# Fitting a two-helix minibinder to a CGNR zinc finger protein

How does a small protein grip a surface crowded with charge? On this CGNR zinc finger domain-containing protein from Streptomyces, glutamates, aspartates and arginines surround scattered leucines. A binder has to cover the greasy spots while giving partners to the polar groups it takes away from water.

All structures and binding changes here are computed by a model, not measured.

Target sequence: MRHAFPGGTPALDFPGTLRFRHRTEPREDLDSPASLGAWFREAGITVDDVPAGPSDLREALTLREAVHQLVRAAMAGEGYDRDALALVNEYARKPTPVPQLTPAGRQVEATVQQGLAYVARDVVLTLSGPDVPLLKECGNPECSQIFVDRSRGARREWCAMDPCGNKIKAAAYRARKRANGLLAARGSDPRSA

Starting binder, 63 residues: MNKEFLRELLKILRQIEKEMVREMIRLQKAGKDPKSAKKQEKVQKFLVRVQAFKAEVERALKQ

Structure prediction before any mutation:
Amino acid sequence: MRHAFPGGTPALDFPGTLRFRHRTEPREDLDSPASLGAWFREAGITVDDVPAGPSDLREALTLREAVHQLVRAAMAGEGYDRDALALVNEYARKPTPVPQLTPAGRQVEATVQQGLAYVARDVVLTLSGPDVPLLKECGNPECSQIFVDRSRGARREWCAMDPCGNKIKAAAYRARKRANGLLAARGSDPRSA
Amino acid sequence: MNKEFLRELLKILRQIEKEMVREMIRLQKAGKDPKSAKKQEKVQKFLVRVQAFKAEVERALKQ
């Protein structure tokens, strides 16, 4: 399974693993311990998949929901829930993955606990840093992805072109084509006259 | 639709969401036994449904 990283940092990509939260049936991308282990590698936090068990997955899902709540509170300018904040700080205190340089290149061995610690520290840094005013929710109403908008003039409307940007552009193309068809039918068309 | 009613409903849904996250945290700390694990999974599924309903109420408030 291939994960997506449209948020721009682990603090935003991790809660985004529950995809399309605004749908009746959101998509759970952390659907197995193996999927969680692959997420750390695909996120660039580790070099190899992290061994994970069912207990690790449950911890990750709990932390994910606490992180989501804190990110939403920060965007709204609201206070943080005490229990969610305490959980994130608990993980942020733990050791993170430690990269090593070897003759074969970079090596990063880690446990799930270390991977979660990395994410929690990124949450602390992101929510206490200058990017908070740049946090934006995807313009696709079914999508729930939060991303950092670094574009000039805050012009970025969606988390990624695929699928969200392409869906909106395809709908706009179809609407413009329909309107042009209406104008051709109502107006002077030399070929139909 | 009465927007004052929808705003009160939204407050309730936000509180329920907060309580469900707190319950997930409590169950994780209570232990790793199969019963706590099953309860945690059920709470997580319910939280997801609450978030979806909250989003629908938020959309209705914008109309």
């Amino acid at each position: 399974m291939r994960h997506a990283f449209p948020g721009g940092t682990p603090a935003l990509d991790f809660p985004g693993t529950l995809r399309f939260r605004h749908r009746t049936e959101p998509r759970e991308d952390l659907d197995s311990p193996a999927s969680l282990g692959a997420w750390f590698r695909e996120a660039g936090i580790t070099v190899d998949d992290v061994p994970a068990g069912p207990s690790d997955l449950r911890e990750a899902l709990t932390l994910r929901e606490a992180v989501h709540q804190l990110v939403r509170a920060a965007m709204a300018g609201e206070g943080y829930d005490r229990d969610a904040l305490a959980l994130v700080n608990e993980y942020a205190r733990k050791p993170t993955p430690v990269p090593q340089l070897t003759p074969a290149g970079r090596q990063v061995e880690a446990t799930v606990q270390q991977g979660l610690a990395y994410v929690a520290r990124d949450v602390v840094l992101t929510l206490s840093g200058p990017d908070v005013p740049l946090l934006k929710e995807c313009g696709n109403p079914e999508c729930s992805q939060i991303f950092v908008d670094r574009s000039r003039g805050a012009r970025r409307e969606w988390c990624a072109m695929d699928p969200c940007g392409n869906k909106i552009k395809a709908a706009a193309y179809r609407a413009r084509k329909r309107a042009n068809g209406l104008l051709a039918a109502r107006g002077s068309d030399p070929r139909s006259a | 639709m009465n927007k004052e009613f929808l705003r009160e409903l939204l407050k309730i849904l936000r509180q329920i969401e907060k309580e469900m996250v707190r319950e997930m945290i409590r169950l994780q700390k209570a232990g790793k036994d199969p019963k706590s694990a099953k309860k945690q999974e059920k709470v997580q599924k319910f939280l997801v449904r609450v978030q979806a309903f909250k989003a629908e109420v938020e959309r209705a408030l914008k109309q």

Each mutant is built on the current lead, the best design so far, and compared with it. Swaps always refer to the binder.

## The acidic patch and the helix 1 contacts

Q: What follows from Arg22 to Met with Ala52 to Leu? Arg22, on helix 1, forms salt bridges with target Asp81 and Asp83. Ala52, on helix 2, grazes target Arg21 and Arg23.

A: Predicted affinity decreases sharply. Leu52 settles against the target loop from His22 to Thr24, but Met22 only rests on target Asp83, and binder Gln28 loses its hydrogen bonds. Removing the positive charge beside the aspartates is a plausible cause.

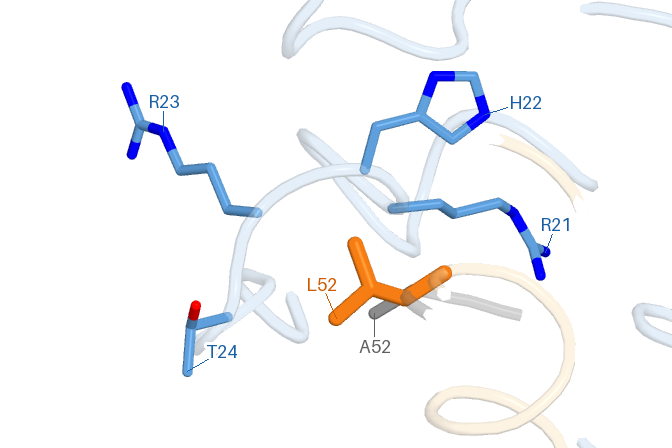
Ala52 to Leu beside target Arg21, His22, Arg23 and Thr24, with the old side chain gray, the new one orange and target residues blue. Each close-up shows one of several predicted models, with close polar atoms joined by dashes; some don't hold up in repeat predictions, and the text doesn't count them.

Q: How about Gln28 to Lys with Gln44 to Asn? Gln28 hydrogen-bonds to target Thr62 and Tyr91, while Gln44 only brushes target Glu28, Arg64 and Glu65.

A: The modelled interaction gets much weaker. Lys28 gives up the hydrogen bonds and pairs with target Glu90, which binder Lys29 releases, so the salt bridge merely changes hands. Asn44 still makes little contact.

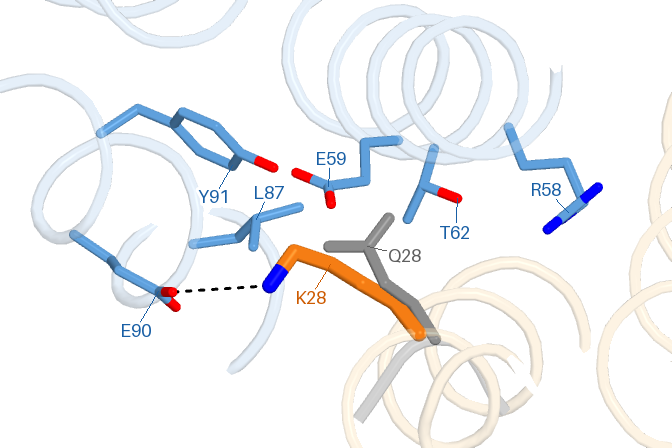
Gln28 to Lys near target Glu59, Thr62, Leu87, Glu90 and Tyr91.

## Along the target's central helix

Q: Ala37 sits against target Arg58, and Leu47 against target Glu65. What do Ala37 to Lys and Leu47 to Ile do?

A: The pair is computed to be unfavorable. Lys37 brings like charge close to the arginine, Ile47 scarcely reaches the glutamate, and binder Gln28 loses its hydrogen bonds. Repulsion and looser packing could both contribute.

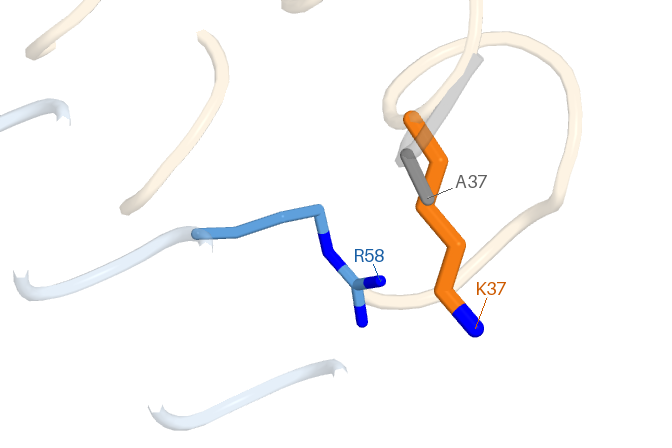
Ala37 to Lys next to target Arg58.

Q: And Ala37 to Gln with Gln44 to Glu? These replace the small contact with target Arg58 and the amide near target Glu28, Arg64 and Glu65.

A: This mutant is predicted to be strongly deleterious. Gln37 still leans on the arginine. Glu44 gains a salt bridge to target Arg64 but also approaches target Glu28, so its acidic surroundings may cost more than the bridge returns.

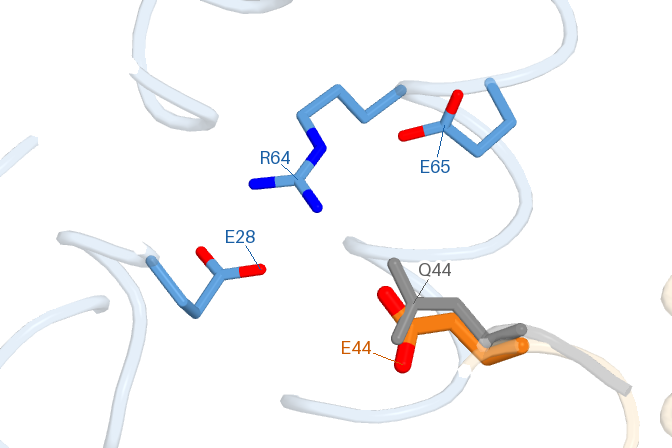
Gln44 to Glu among target Glu28, Arg64 and Glu65.

Q: Ile25 nestles among target Thr62, Asp83 and Leu87, and Leu47 lies on target Glu65. What comes of Ile25 to Val with Leu47 to Tyr?

A: Predicted affinity decreases by a wide margin, even though binder Glu41 picks up a salt bridge to target Arg58. Tyr47 stays on the glutamate, while Val25 keeps only the leucine contact. Being a carbon shorter, valine may leave this spot underfilled.

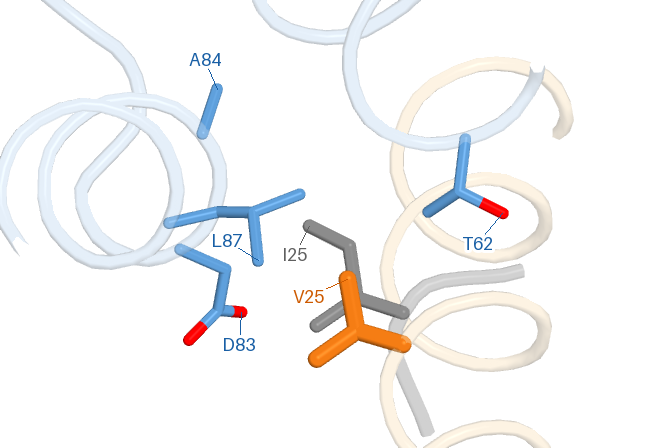
Ile25 to Val beside target Thr62, Asp83, Ala84 and Leu87.

## Where loop meets helix

Q: Val48 touches target Pro26, and Gln51 hydrogen-bonds to target Arg21. How do Val48 to Ile and Gln51 to Tyr fare?

A: They are predicted to boost binding, and this mutant becomes the current lead. Ile48 reaches target Leu18 as well as Pro26. Tyr51 lies against target Leu18 and Glu65 and hydrogen-bonds to the latter, and binder Glu41 pairs with target Arg58. The likely benefit is covering a greasy spot while satisfying the acid next door.

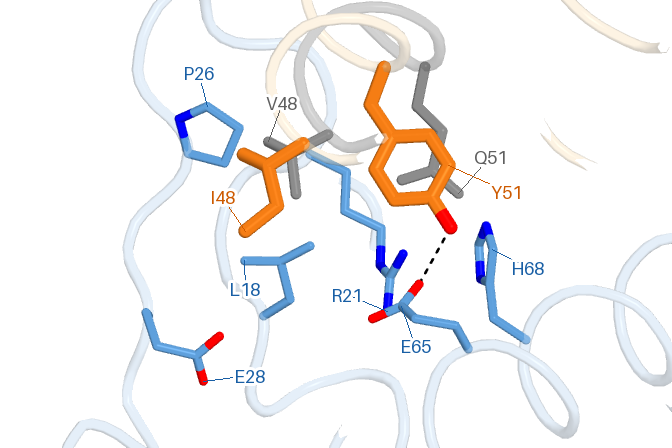
Gln51 to Tyr and Val48 to Ile near target Leu18, Arg21, Pro26 and Glu65.

## Across both binder helices

Q: Met24 rests on target Thr62, and Glu41 now forms that salt bridge with target Arg58. What about Met24 to Leu with Glu41 to Asp?

A: The pair is predicted to be neutral, and the current lead stays. Leu24 keeps the threonine contact. Asp41 touches the arginine without bridging to it, which suggests the bridge is dispensable.

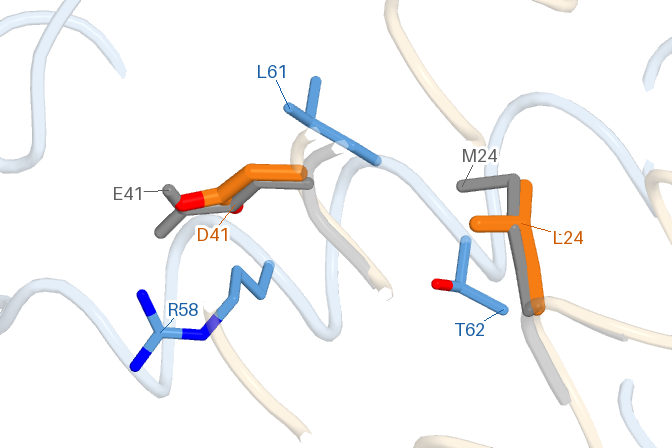
Met24 to Leu and Glu41 to Asp by target Arg58, Leu61 and Thr62.

Q: What happens with Arg22 to Tyr and Leu47 to Asn, which alter the partner of target Asp81 and Asp83 and the cover on target Glu65?

A: The modelled interaction gets far weaker. Tyr22 touches target Asp83 but cannot form salt bridges, and Asn47 hardly meets the glutamate. Either loss could be responsible.

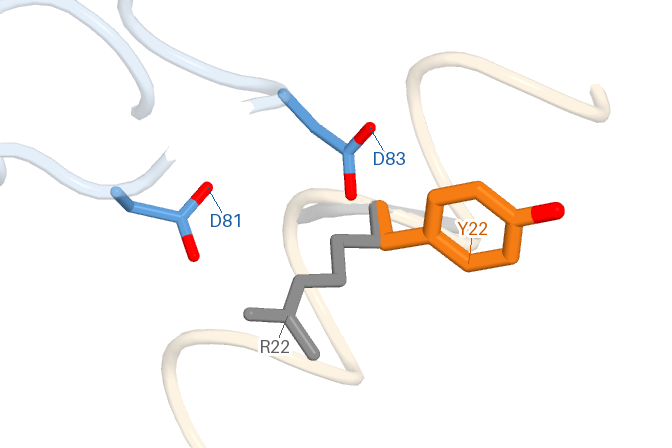
Arg22 to Tyr facing target Asp81 and Asp83.

Q: Suppose Met24 to Leu, at target Thr62, is combined with Tyr51 to Gln, replacing the ring that lies on target Leu18 and Glu65?

A: Predicted affinity decreases. Gln51 hydrogen-bonds to target Arg21 and Glu65 but loses the ring's packing. Leu24 keeps its contact and was part of a neutral pair earlier, so the missing ring is the likelier cause.

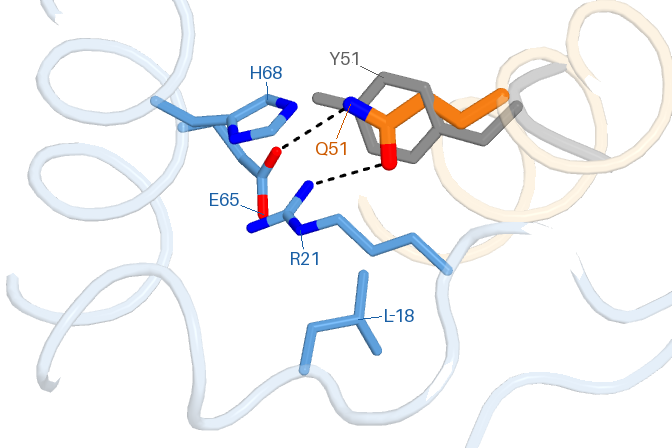
Tyr51 to Gln among target Leu18, Arg21, Glu65 and His68.

## The aspartates and the histidine loop

Q: Glu17 lightly touches target Gln69, and Arg22 bridges the target aspartates. What results from Glu17 to Phe with Arg22 to Leu?

A: The change is computed to be highly unfavorable, and the model cannot place the binder reliably. That leaves no new contacts to interpret, though greasy side chains seem a poor match for such polar neighbors.

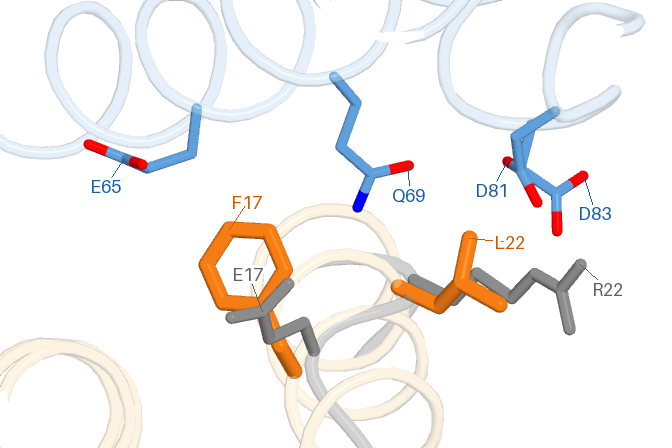
Arg22 to Leu and Glu17 to Phe with target Glu65, Gln69, Asp81 and Asp83.

Q: What of Arg22 to Lys, keeping a positive charge by the target aspartates, with Ala55 to Leu, enlarging the residue against target His22?

A: These swaps are predicted to diminish binding greatly. Lys22 loses the salt bridges and sits near target Arg82, while Leu55 remains on the histidine. Lysine may lack the reach and broad hydrogen-bonding head of arginine, although the bulkier Leu55 could share the blame.

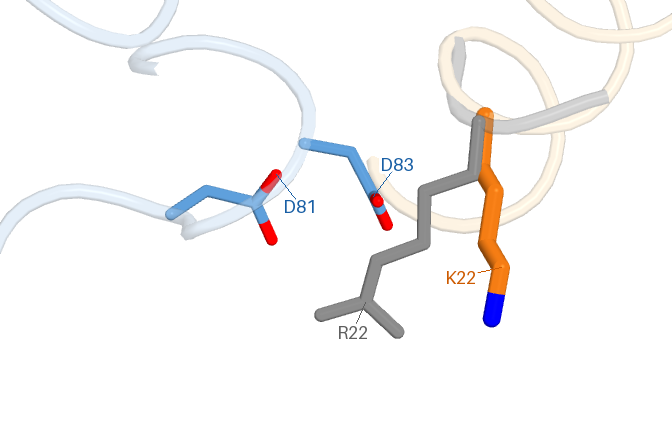
Arg22 to Lys beside target Asp81 and Asp83.

Q: With Arg22 left alone, how do Leu47 to His and Ala55 to Leu perform? The old residues touch target Glu65 and His22, respectively.

A: Predicted affinity again decreases steeply. Both new residues keep those partners, but binder Tyr51 stops packing on target Glu65, and binder Arg59 loses its hydrogen bond to the target His22 backbone. Bulk at position 55 may disturb the fit against the loop.

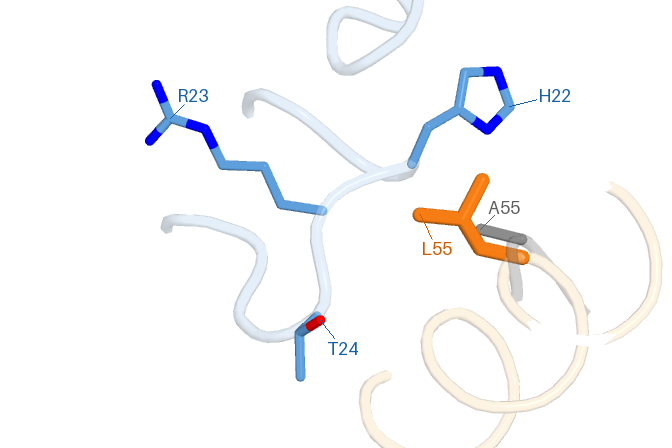
Ala55 to Leu against target His22, Arg23 and Thr24.

## The face of helix 2

Q: In the current lead, Gln44 touches target Leu61 and Ala55 touches target His22. What do Gln44 to Met and Ala55 to Gly bring?

A: The modelled interaction gets stronger, making this the current lead. Met44 spans target Leu61 and Glu65, while Gly55 only skims the histidine. Binder Tyr51 adds packing and a hydrogen bond with target Arg21, and binder Ala52 meets target Pro26. A flexible nonpolar chain and extra room by the loop may together let the helix seat better.

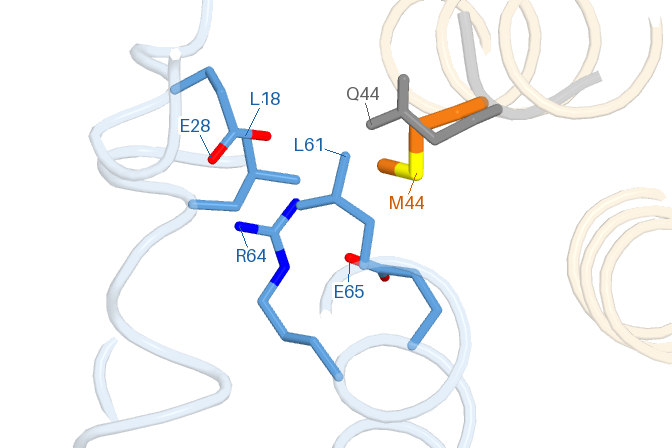
Gln44 to Met among target Leu18, Glu28, Leu61, Arg64 and Glu65.

Q: Ile25 lies on target Asp83 and Leu87, and Glu41 pairs with target Arg58. What is the effect of Ile25 to Thr with Glu41 to Tyr?

A: The mutant is predicted to be deleterious, and the binder adopts a different pose. Thr25 has no stable contact, while Tyr41 ends up at target Gln69 and Asp81, hydrogen-bonding to the latter. Losing a hydrophobic anchor may help explain the move.

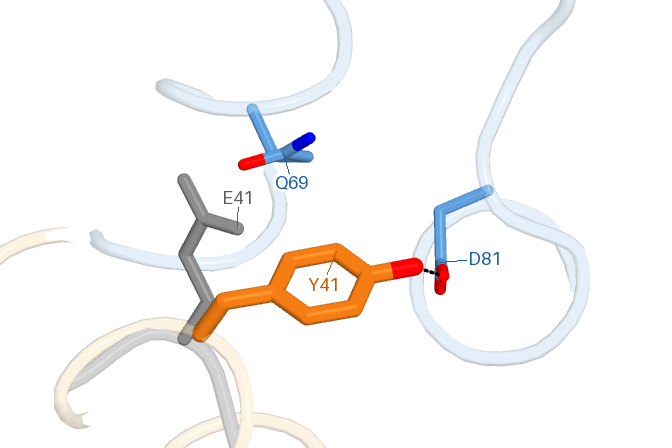
Glu41 to Tyr near target Gln69 and Asp81, with the old binder laid onto the new pose.

Q: Leu47 covers target Glu65, and Glu56 hydrogen-bonds to target Thr24. How about Leu47 to Ile with Glu56 to Asp?

A: The pair is computed to be unfavorable. Ile47 makes no lasting contact, Asp56 only grazes the threonine, and binder Gln40 loses its hydrogen bond to target Thr62. Both replacements appear to lack the reach.

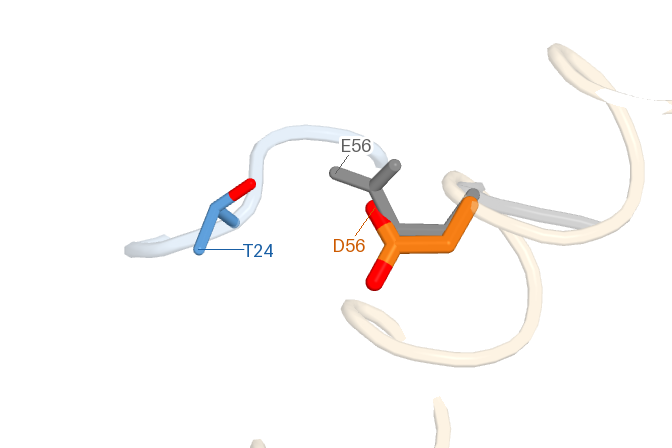
Glu56 to Asp beside target Thr24.

## What this target wants

The best design carries Val48 to Ile, Gln51 to Tyr, Gln44 to Met and Ala55 to Gly. Its interface is confidently modelled, and its predicted binding is far stronger than the starting binder's.

Final sequence: MNKEFLRELLKILRQIEKEMVREMIRLQKAGKDPKSAKKQEKVMKFLIRVYAFKGEVERALKQ

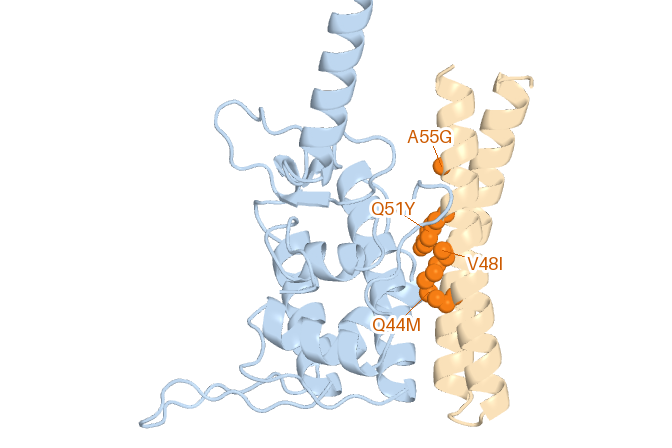
The final complex, with the target pale blue, the binder pale orange and side chains that differ from the start as orange spheres.

Because swaps came in pairs, individual preferences are inferences. On binder helix 1, the predictions favor Arg22 at the target aspartates, Ile25 on target Leu87, and Gln28 hydrogen-bonding to target Tyr91. Position 24 appears to accept Met or Leu.

On helix 2, they favor nonpolar Met44, Leu47 and Ile48 across target Leu61, Glu65, Leu18 and Pro26, with Tyr51 supplying both a ring and hydrogen bonds to target Arg21 and Glu65. Small residues seem to suit positions 37 and 55, an acid fits at 41, and Glu56 has the length to reach target Thr24.

The predictions argue against replacing Arg22 or Leu47, shrinking Ile25, adding bulk at 55, or placing a charge beside a like one, even when it comes with a new salt bridge.